# Mutations in a nanobody modelled against a bacterial tRNA adenosine deaminase

## Sequences and site

Target, tRNA(adenine(34)) deaminase from Bacteriovoracales (possibly one domain of it): MSNQRTHLNYLAQCLDLAKAAVESGNHPFGALLVKDDRVVATSKNEVVVLHDVTAHAELRLIQKAQVELTAEELKDCTLYTSTEPCAMCSGAIYWAGISKVVYGCSTSQLFNIVKSGLFIKAEEVFFKGTRKIEVLDYSHEKKFIKIHENFWR

Starting nanobody: QVQLQESGGGLVQAGGSLRLSCAASGRTFSILHIGWFRQAPGKEREFVATVDTMMGFIVYADFVKGRFTLSRDNAKNMVYLQMNSLKPEDTAVYYCGASKQTRGVQNEERYAYWGQGTQVTVSS

Here is the predicted structure of the unmutated complex.
Amino acid sequence: MSNQRTHLNYLAQCLDLAKAAVESGNHPFGALLVKDDRVVATSKNEVVVLHDVTAHAELRLIQKAQVELTAEELKDCTLYTSTEPCAMCSGAIYWAGISKVVYGCSTSQLFNIVKSGLFIKAEEVFFKGTRKIEVLDYSHEKKFIKIHENFWR
Amino acid sequence: QVQLQESGGGLVQAGGSLRLSCAASGRTFSILHIGWFRQAPGKEREFVATVDTMMGFIVYADFVKGRFTLSRDNAKNMVYLQMNSLKPEDTAVYYCGASKQTRGVQNEERYAYWGQGTQVTVSS
Repeated sequence: MSNQRTHLNYLAQCLDLAKAAVESGNHPFGALLVKDDRVVATSKNEVVVLHDVTAHAELRLIQKAQVELTAEELKDCTLYTSTEPCAMCSGAIYWAGISKVVYGCSTSQLFNIVKSGLFIKAEEVFFKGTRKIEVLDYSHEKKFIKIHENFWR
Repeated sequence: QVQLQESGGGLVQAGGSLRLSCAASGRTFSILHIGWFRQAPGKEREFVATVDTMMGFIVYADFVKGRFTLSRDNAKNMVYLQMNSLKPEDTAVYYCGASKQTRGVQNEERYAYWGQGTQVTVSS
């Protein structure tokens, strides 16, 4: 089993990326990719700066990572993200071959603060696939929802 | 520039419903939030609800408590506020506002564009 302190460290870096997204005028979402206990790619929400509704942190992360990593290397990666991936991003994670996802704030927690018509948990998307993706839920840690509590005010 | 036009206000009995509409026109590509505020006589303008145009998230003021529903029709460039279970306390002029910012969305100072307002009057 992976070290919980290590997962929380990477998730804290995702929060820093989410804050950087906000500083750039985007939304508070950040993600990073880890292989062999090393950060190999980072990303943040860019929907405003790119004028692209699909420029979510996780989708952008995968797009960037594919430039430098092979499919075999991606298979060995863990994706860390500040907030549970939406349906679109979960599909991208699946097609990228990524085998492990760790998130801080859950979709359920976010939807207690905001409302959206596209509510589906990442595991519901992955369950429909033909391979296993391990999902670790750190939503009991209060610091990951706090960025959303502050942002939507 | 962005122009906003509200419609749908009127007089309704307590417990009734109204649907407000906001038509946005002009250079709307830079608008990141479209929302509703209201102002009762002698009171400050207060936040009601807003929608994020890029992520689709909707934020409601606490007093709404499920009575109001915000929706968008992108094809018509319209935002709607369905108001149900209306109370005399809901009596106000309702304003549609548009913001070019993603944060501070409940703060009226973040909204650069405003309509002329539509009167909602809820009788006892």

Enzymes of this family convert adenosine to inosine at the wobble position of tRNA. The structures, contacts and binding outcomes described here were all computed by prediction models; none was measured.

The nanobody's CDR2 and CDR3 covered most of the modelled site. In CDR2, M54 and M55 lay among the target's H27, F29, V47, H51, V53 and H56, while F57 reached a largely nonpolar patch that included L110, V114 and W152. D52 hydrogen-bonded to H27. In CDR3, T102, R103, V105 and Q106 ran along the target's F151, W152 and R153. L32 in CDR1 sat against V48. Each new design was compared with the best-predicted design up to that point, called the reference; the starting nanobody was the first.

## F to I at position 57

F57, in the nanobody's CDR2, was packed against the target's F29, L110, V114, S116 and W152. The mutation to I was predicted to be strongly deleterious, and the reference was kept. The model gave no dependable placement for I57, so its contacts cannot be read. Isoleucine is also nonpolar, but it is smaller and has no aromatic ring, so it may have filled this patch less well.

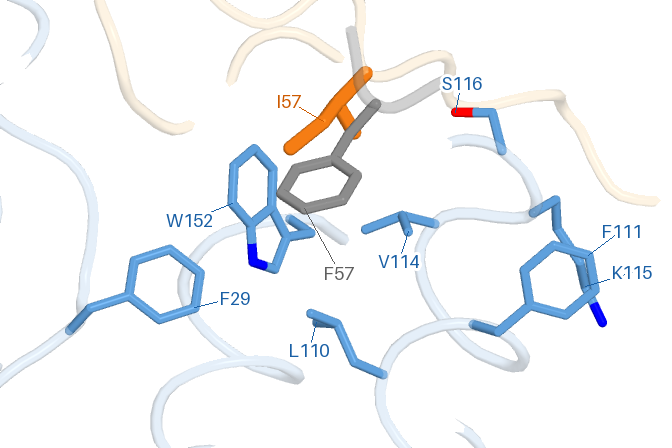
F57I in close-up, with the old side chain in gray, the new one in orange and the target's F29, L110, F111, V114, K115, S116 and W152 in blue. Here and below, any dashes link polar atoms that lie close in one sampled model; the text counts only contacts that most of the models share.

## T to V at position 102

T102, in CDR3, hydrogen-bonded through its side chain to the backbone of the target's G25 and N26, and also touched H27 and F151. With V there, the design was more likely to bind, by the model, and it became the reference. V102 kept its contacts with H27 and F151 but lost both hydrogen bonds, and M55 no longer touched V47. Valine is close to threonine in size but nonpolar, which may suit a place beside F151 better.

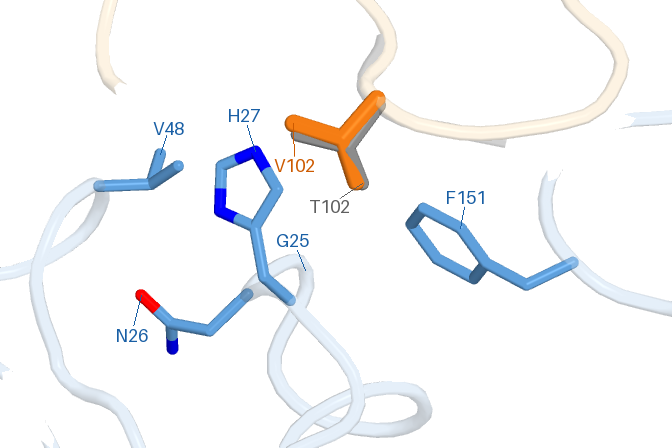
T102V beside the target's G25, N26, H27, V48 and F151.

## T to G at position 53

T53, in CDR2, had no steady contact with the target. Its mutation to G is nonetheless expected to hurt binding badly, so the reference stayed as it was. No reliable position was predicted for G53. The contacts do not explain the loss; one possibility is that glycine, having no side chain, left the loop too flexible.

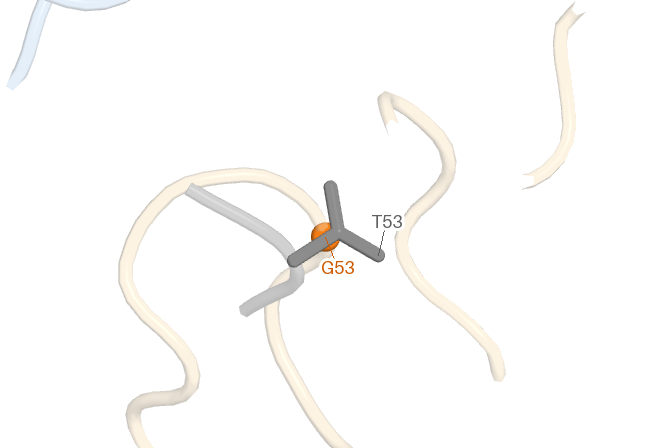
T53G, where no target residue lies close enough to be drawn.

## V to W at position 105

V105, in CDR3, packed against the target's W152 and shared a backbone-to-backbone hydrogen bond with R153. The mutation to W was predicted to be severely damaging and was not carried forward. W105 touched both F151 and W152, but the bond to R153 was gone. Nearby, I58 lost its backbone bond with K115 and Q106 its side-chain bond to the backbone of W152, although G56 gained a backbone bond to S116. The much larger side chain probably displaced its neighbors.

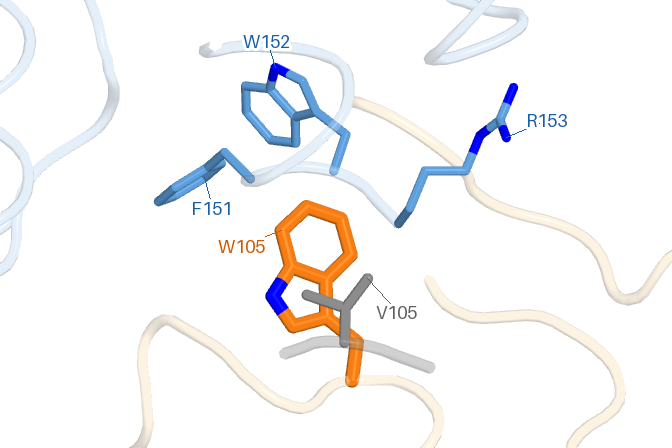
V105W beside the target's F151, W152 and R153.

## I to G at position 58, with R to K at position 103

This design carried two mutations. I58, in CDR2, held a backbone-to-backbone hydrogen bond with the target's K115; R103, in CDR3, lay against V22 and F151. The pair scored far below the reference, which was retained. Neither new residue was placed with confidence, and the result alone cannot say which mutation mattered more. Lysine keeps arginine's positive charge, whereas glycine removes the isoleucine side chain entirely, so the change at 58 was the more drastic one.

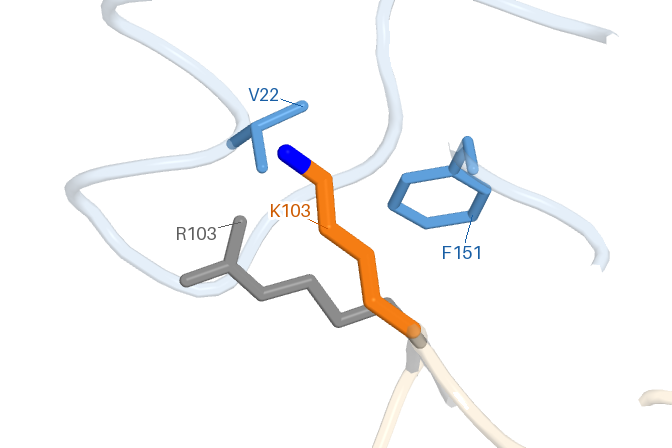
R103K, laid onto the earlier design's pose, with the target's V22 and F151.

## G to Y at position 56, with I to S at position 58

Two neighbors in CDR2 changed together. G56 only brushed the target's K115, and I58 held its backbone bond with the same residue. The double mutant was much less likely to bind, by the model, and the reference did not change. Neither Y56 nor S58 settled into a trustworthy position. The blame cannot be divided: tyrosine added bulk where there had been none, while serine replaced a nonpolar side chain with a small polar one.

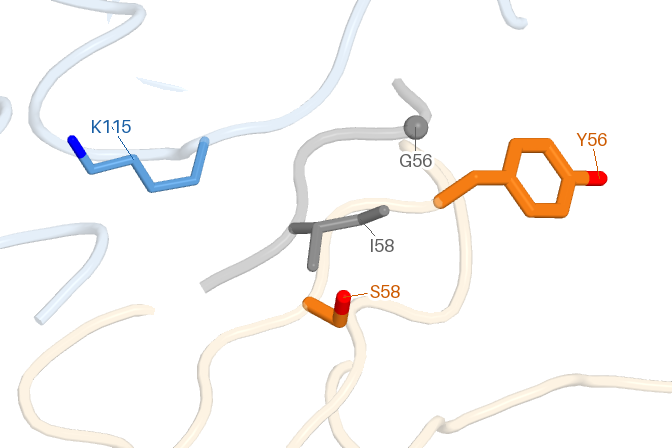
G56Y and I58S beside the target's K115.

## F to Q at position 57

F57 still packed against the target's F29, L110, V114, S116 and W152. Replacing it with Q was predicted to be highly deleterious, leaving the reference in place. The new side chain had no dependable pose. Glutamine is polar and not aromatic, a likely mismatch for surroundings that are mostly nonpolar.

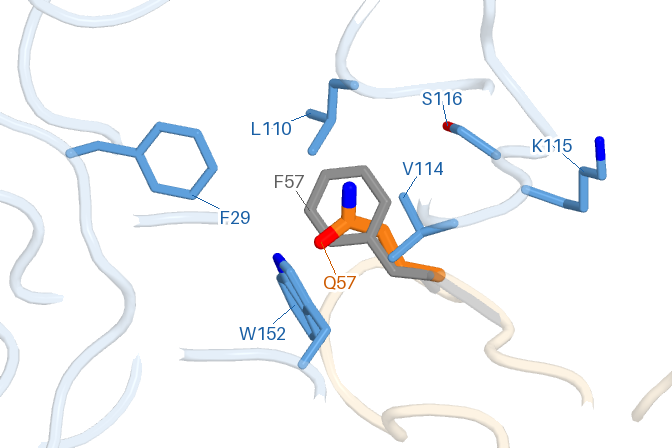
F57Q, laid onto the earlier design's pose, with the target's F29, L110, V114, K115, S116 and W152.

## V to P at position 105

V105 packed against the target's W152 and paired with R153 through the backbone. Its mutation to P was predicted to be advantageous, and this design became the new reference. P105 stayed against W152 but gave up the bond with R153, while the adjacent G104 gained a backbone-to-backbone bond with F151. Proline is compact and nonpolar, like valine, which may be why the contact with W152 survived; the contacts do not clearly show why the design improved.

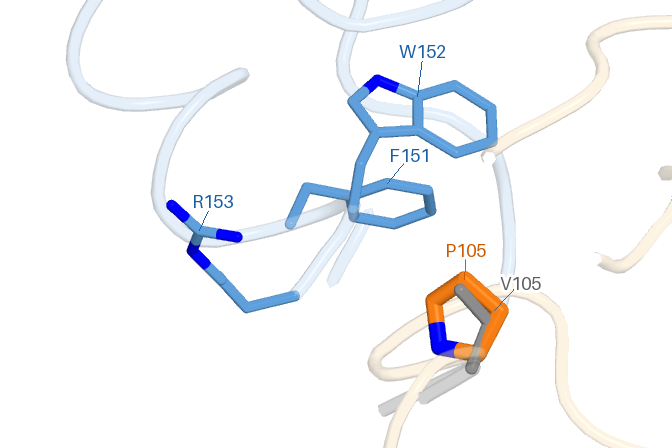
V105P beside the target's F151, W152 and R153.

## G to L at position 56

G56 made only slight contact with the target's K115 and S116. By the score, the design with L was inferior to the reference and was set aside. L56 formed a backbone hydrogen bond to S116, D52 came to rest on W152, and V102 touched G25. These gains do not account for the poorer prediction. The leucine side chain itself found no steady partner, so its added bulk may have been a burden.

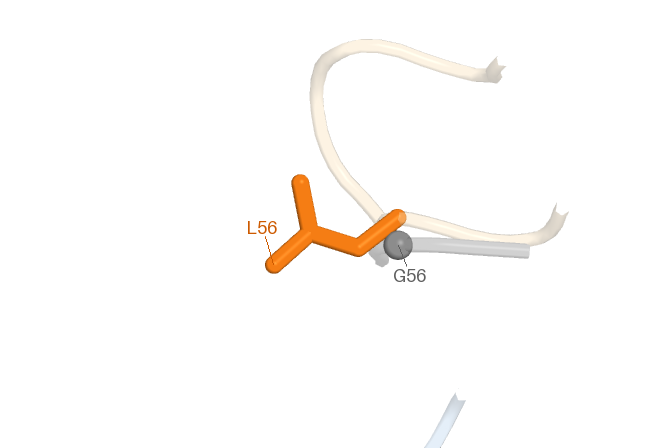
G56L, where no target residue lies close enough to be drawn.

## F to I at position 57, in the updated reference

The same mutation was made again, now alongside V102 and P105. Here F57 packed against the target's L110, F111, V114, S116 and W152. The change is again expected to hurt binding severely, and the reference stood. This time I57 could be placed: it kept V114 and W152 but lost L110, F111 and S116, and M55 lost F29. The narrower set of contacts fits the idea that isoleucine is too small here.

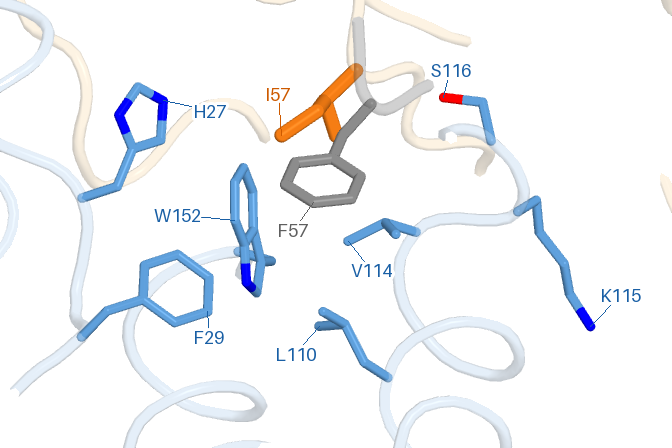
F57I in the updated reference, with the target's H27, F29, L110, V114, K115, S116 and W152.

## L to Y at position 32

L32, in CDR1, packed against the target's V48. The mutation to Y was predicted to be neutral, and the reference was not replaced. Y32 still rested on V48, its only steady contact. Leucine and tyrosine can both offer a nonpolar surface to valine, which may be all that this position needs.

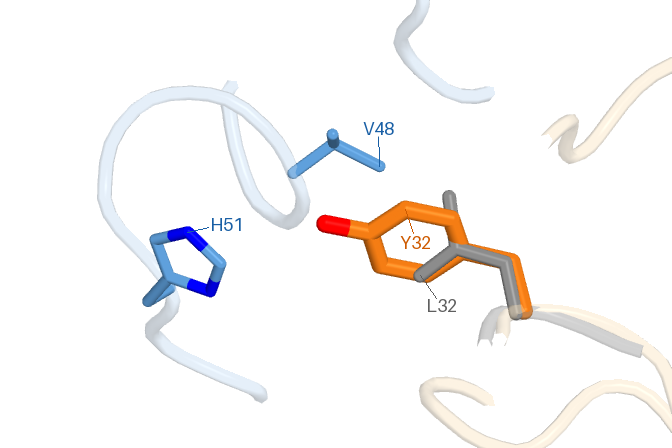
L32Y beside the target's V48 and H51.

## L to G at position 32

The same leucine, still against V48, was next reduced to G. This too was predicted to be tolerated, with no real change in the score, and the reference remained. G32 had no steady contact with the target, but V102 moved onto V48, which may have made up for the missing side chain.

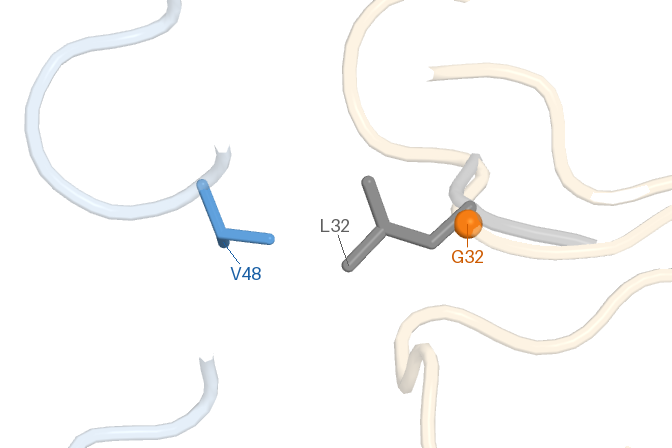
L32G beside the target's V48.

## R to K at position 103

R103 lay against the target's V22 and F151. On its own, the mutation to K left the predicted outcome about level with the reference, which was kept. K103 held F151 and lost V22. Both side chains are long and positively charged, a plausible reason for the small effect. The result also makes K103 a less likely culprit in the earlier double mutant with G58, though that pair was tested before P105 was present.

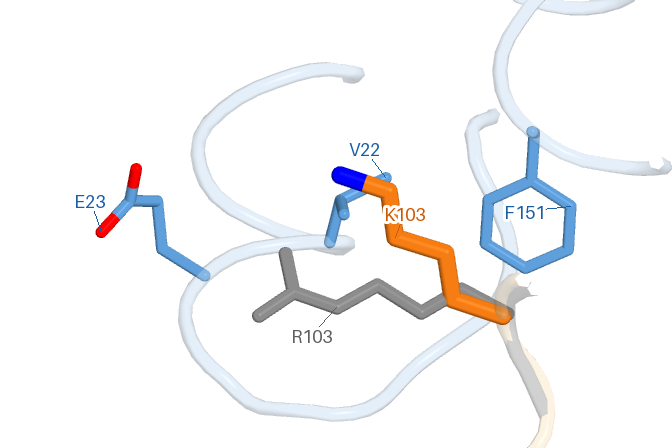
R103K beside the target's V22, E23 and F151.

## I to V at position 58

I58 kept its backbone-to-backbone hydrogen bond with the target's K115. Mutation to V was predicted to be neutral, so the reference carried on unchanged. V58 made the same bond. Valine is only slightly smaller than isoleucine and equally nonpolar, so little was altered.

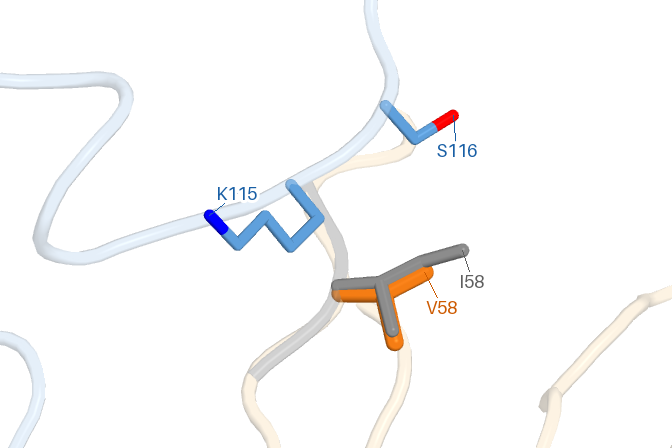
I58V beside the target's K115 and S116.

## H to L at position 33, with M to L at position 55

This design joined a CDR1 mutation to one in CDR2. H33 barely met the target's W152, whereas M55 packed against H27, F29 and H56. Together the two mutations were predicted to be beneficial, and the design became the reference. L33 had no steady contact; L55 kept H27, gained W152, and lost F29 and H56. D52 also reached W152, V102 exchanged N26 for V48, and P105 added R153, while G104 lost its bond with F151. Leucine's nonpolar side chain may suit W152, but the benefit cannot be assigned to either mutation alone.

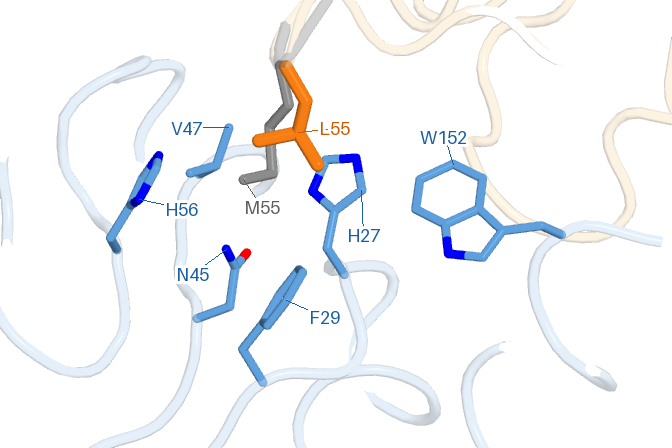
M55L beside the target's H27, F29, N45, V47, H56 and W152.

## F to Y at position 29, with P to Y at position 105

F29 of the nanobody, in CDR1, only grazed the target's H51, while P105 packed against W152 and R153. Changing both to Y was predicted to be severely damaging, and the reference was kept. Neither tyrosine was confidently placed. Tyrosine is much larger than proline, so crowding at 105 is one possible cause, but the contribution of Y29 cannot be separated.

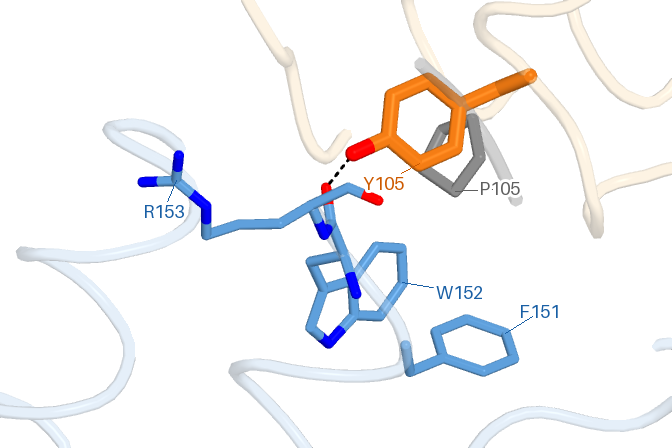
P105Y beside the target's F151, W152 and R153.

## The final design

The last reference was the best design overall, and by the model it was far more likely to bind than the starting nanobody. It carried four mutations: H33L, M55L, T102V and V105P.

Final nanobody: QVQLQESGGGLVQAGGSLRLSCAASGRTFSILLIGWFRQAPGKEREFVATVDTMLGFIVYADFVKGRFTLSRDNAKNMVYLQMNSLKPEDTAVYYCGASKQVRGPQNEERYAYWGQGTQVTVSS

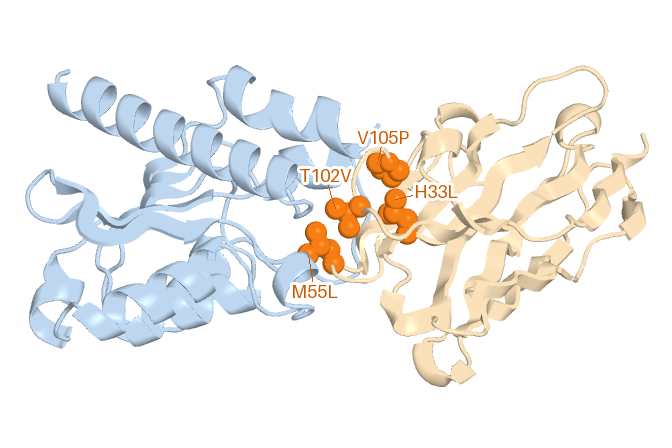
The whole final complex, with the target in pale blue, the nanobody in pale orange and the side chains that differ from the start as orange spheres.

## What this target wants from a binder

The predictions favor a nonpolar core centered on F57, facing the target's L110, F111, V114 and W152. Phenylalanine should stay: isoleucine and glutamine were both predicted to be far worse. Position 105, against W152, favors a compact nonpolar residue, with proline ahead of valine. Tryptophan there was strongly disfavored, and tyrosine failed only in a pair. At 102, beside H27 and F151, valine was preferred to threonine despite the lost hydrogen bonds. Leucine at 55 is a reasonable choice, though its benefit was shared with L33.

Position 58 accepts isoleucine or valine, both of which keep the backbone bond with K115; glycine and serine are best avoided, with some doubt because each was tested alongside another change. Glycine is favored at 56, where leucine scored worse and tyrosine appeared only in a poor pair. Glycine at 53 should be avoided, even though T53 has no steady contact. Positions 32 and 103 are more forgiving: leucine, tyrosine and glycine scored alike at 32, as did arginine and lysine at 103. D52, M54, V59, Y60 and Q106 also touch the target in the final model, but they were never varied, so keeping them is a cautious choice rather than a tested one.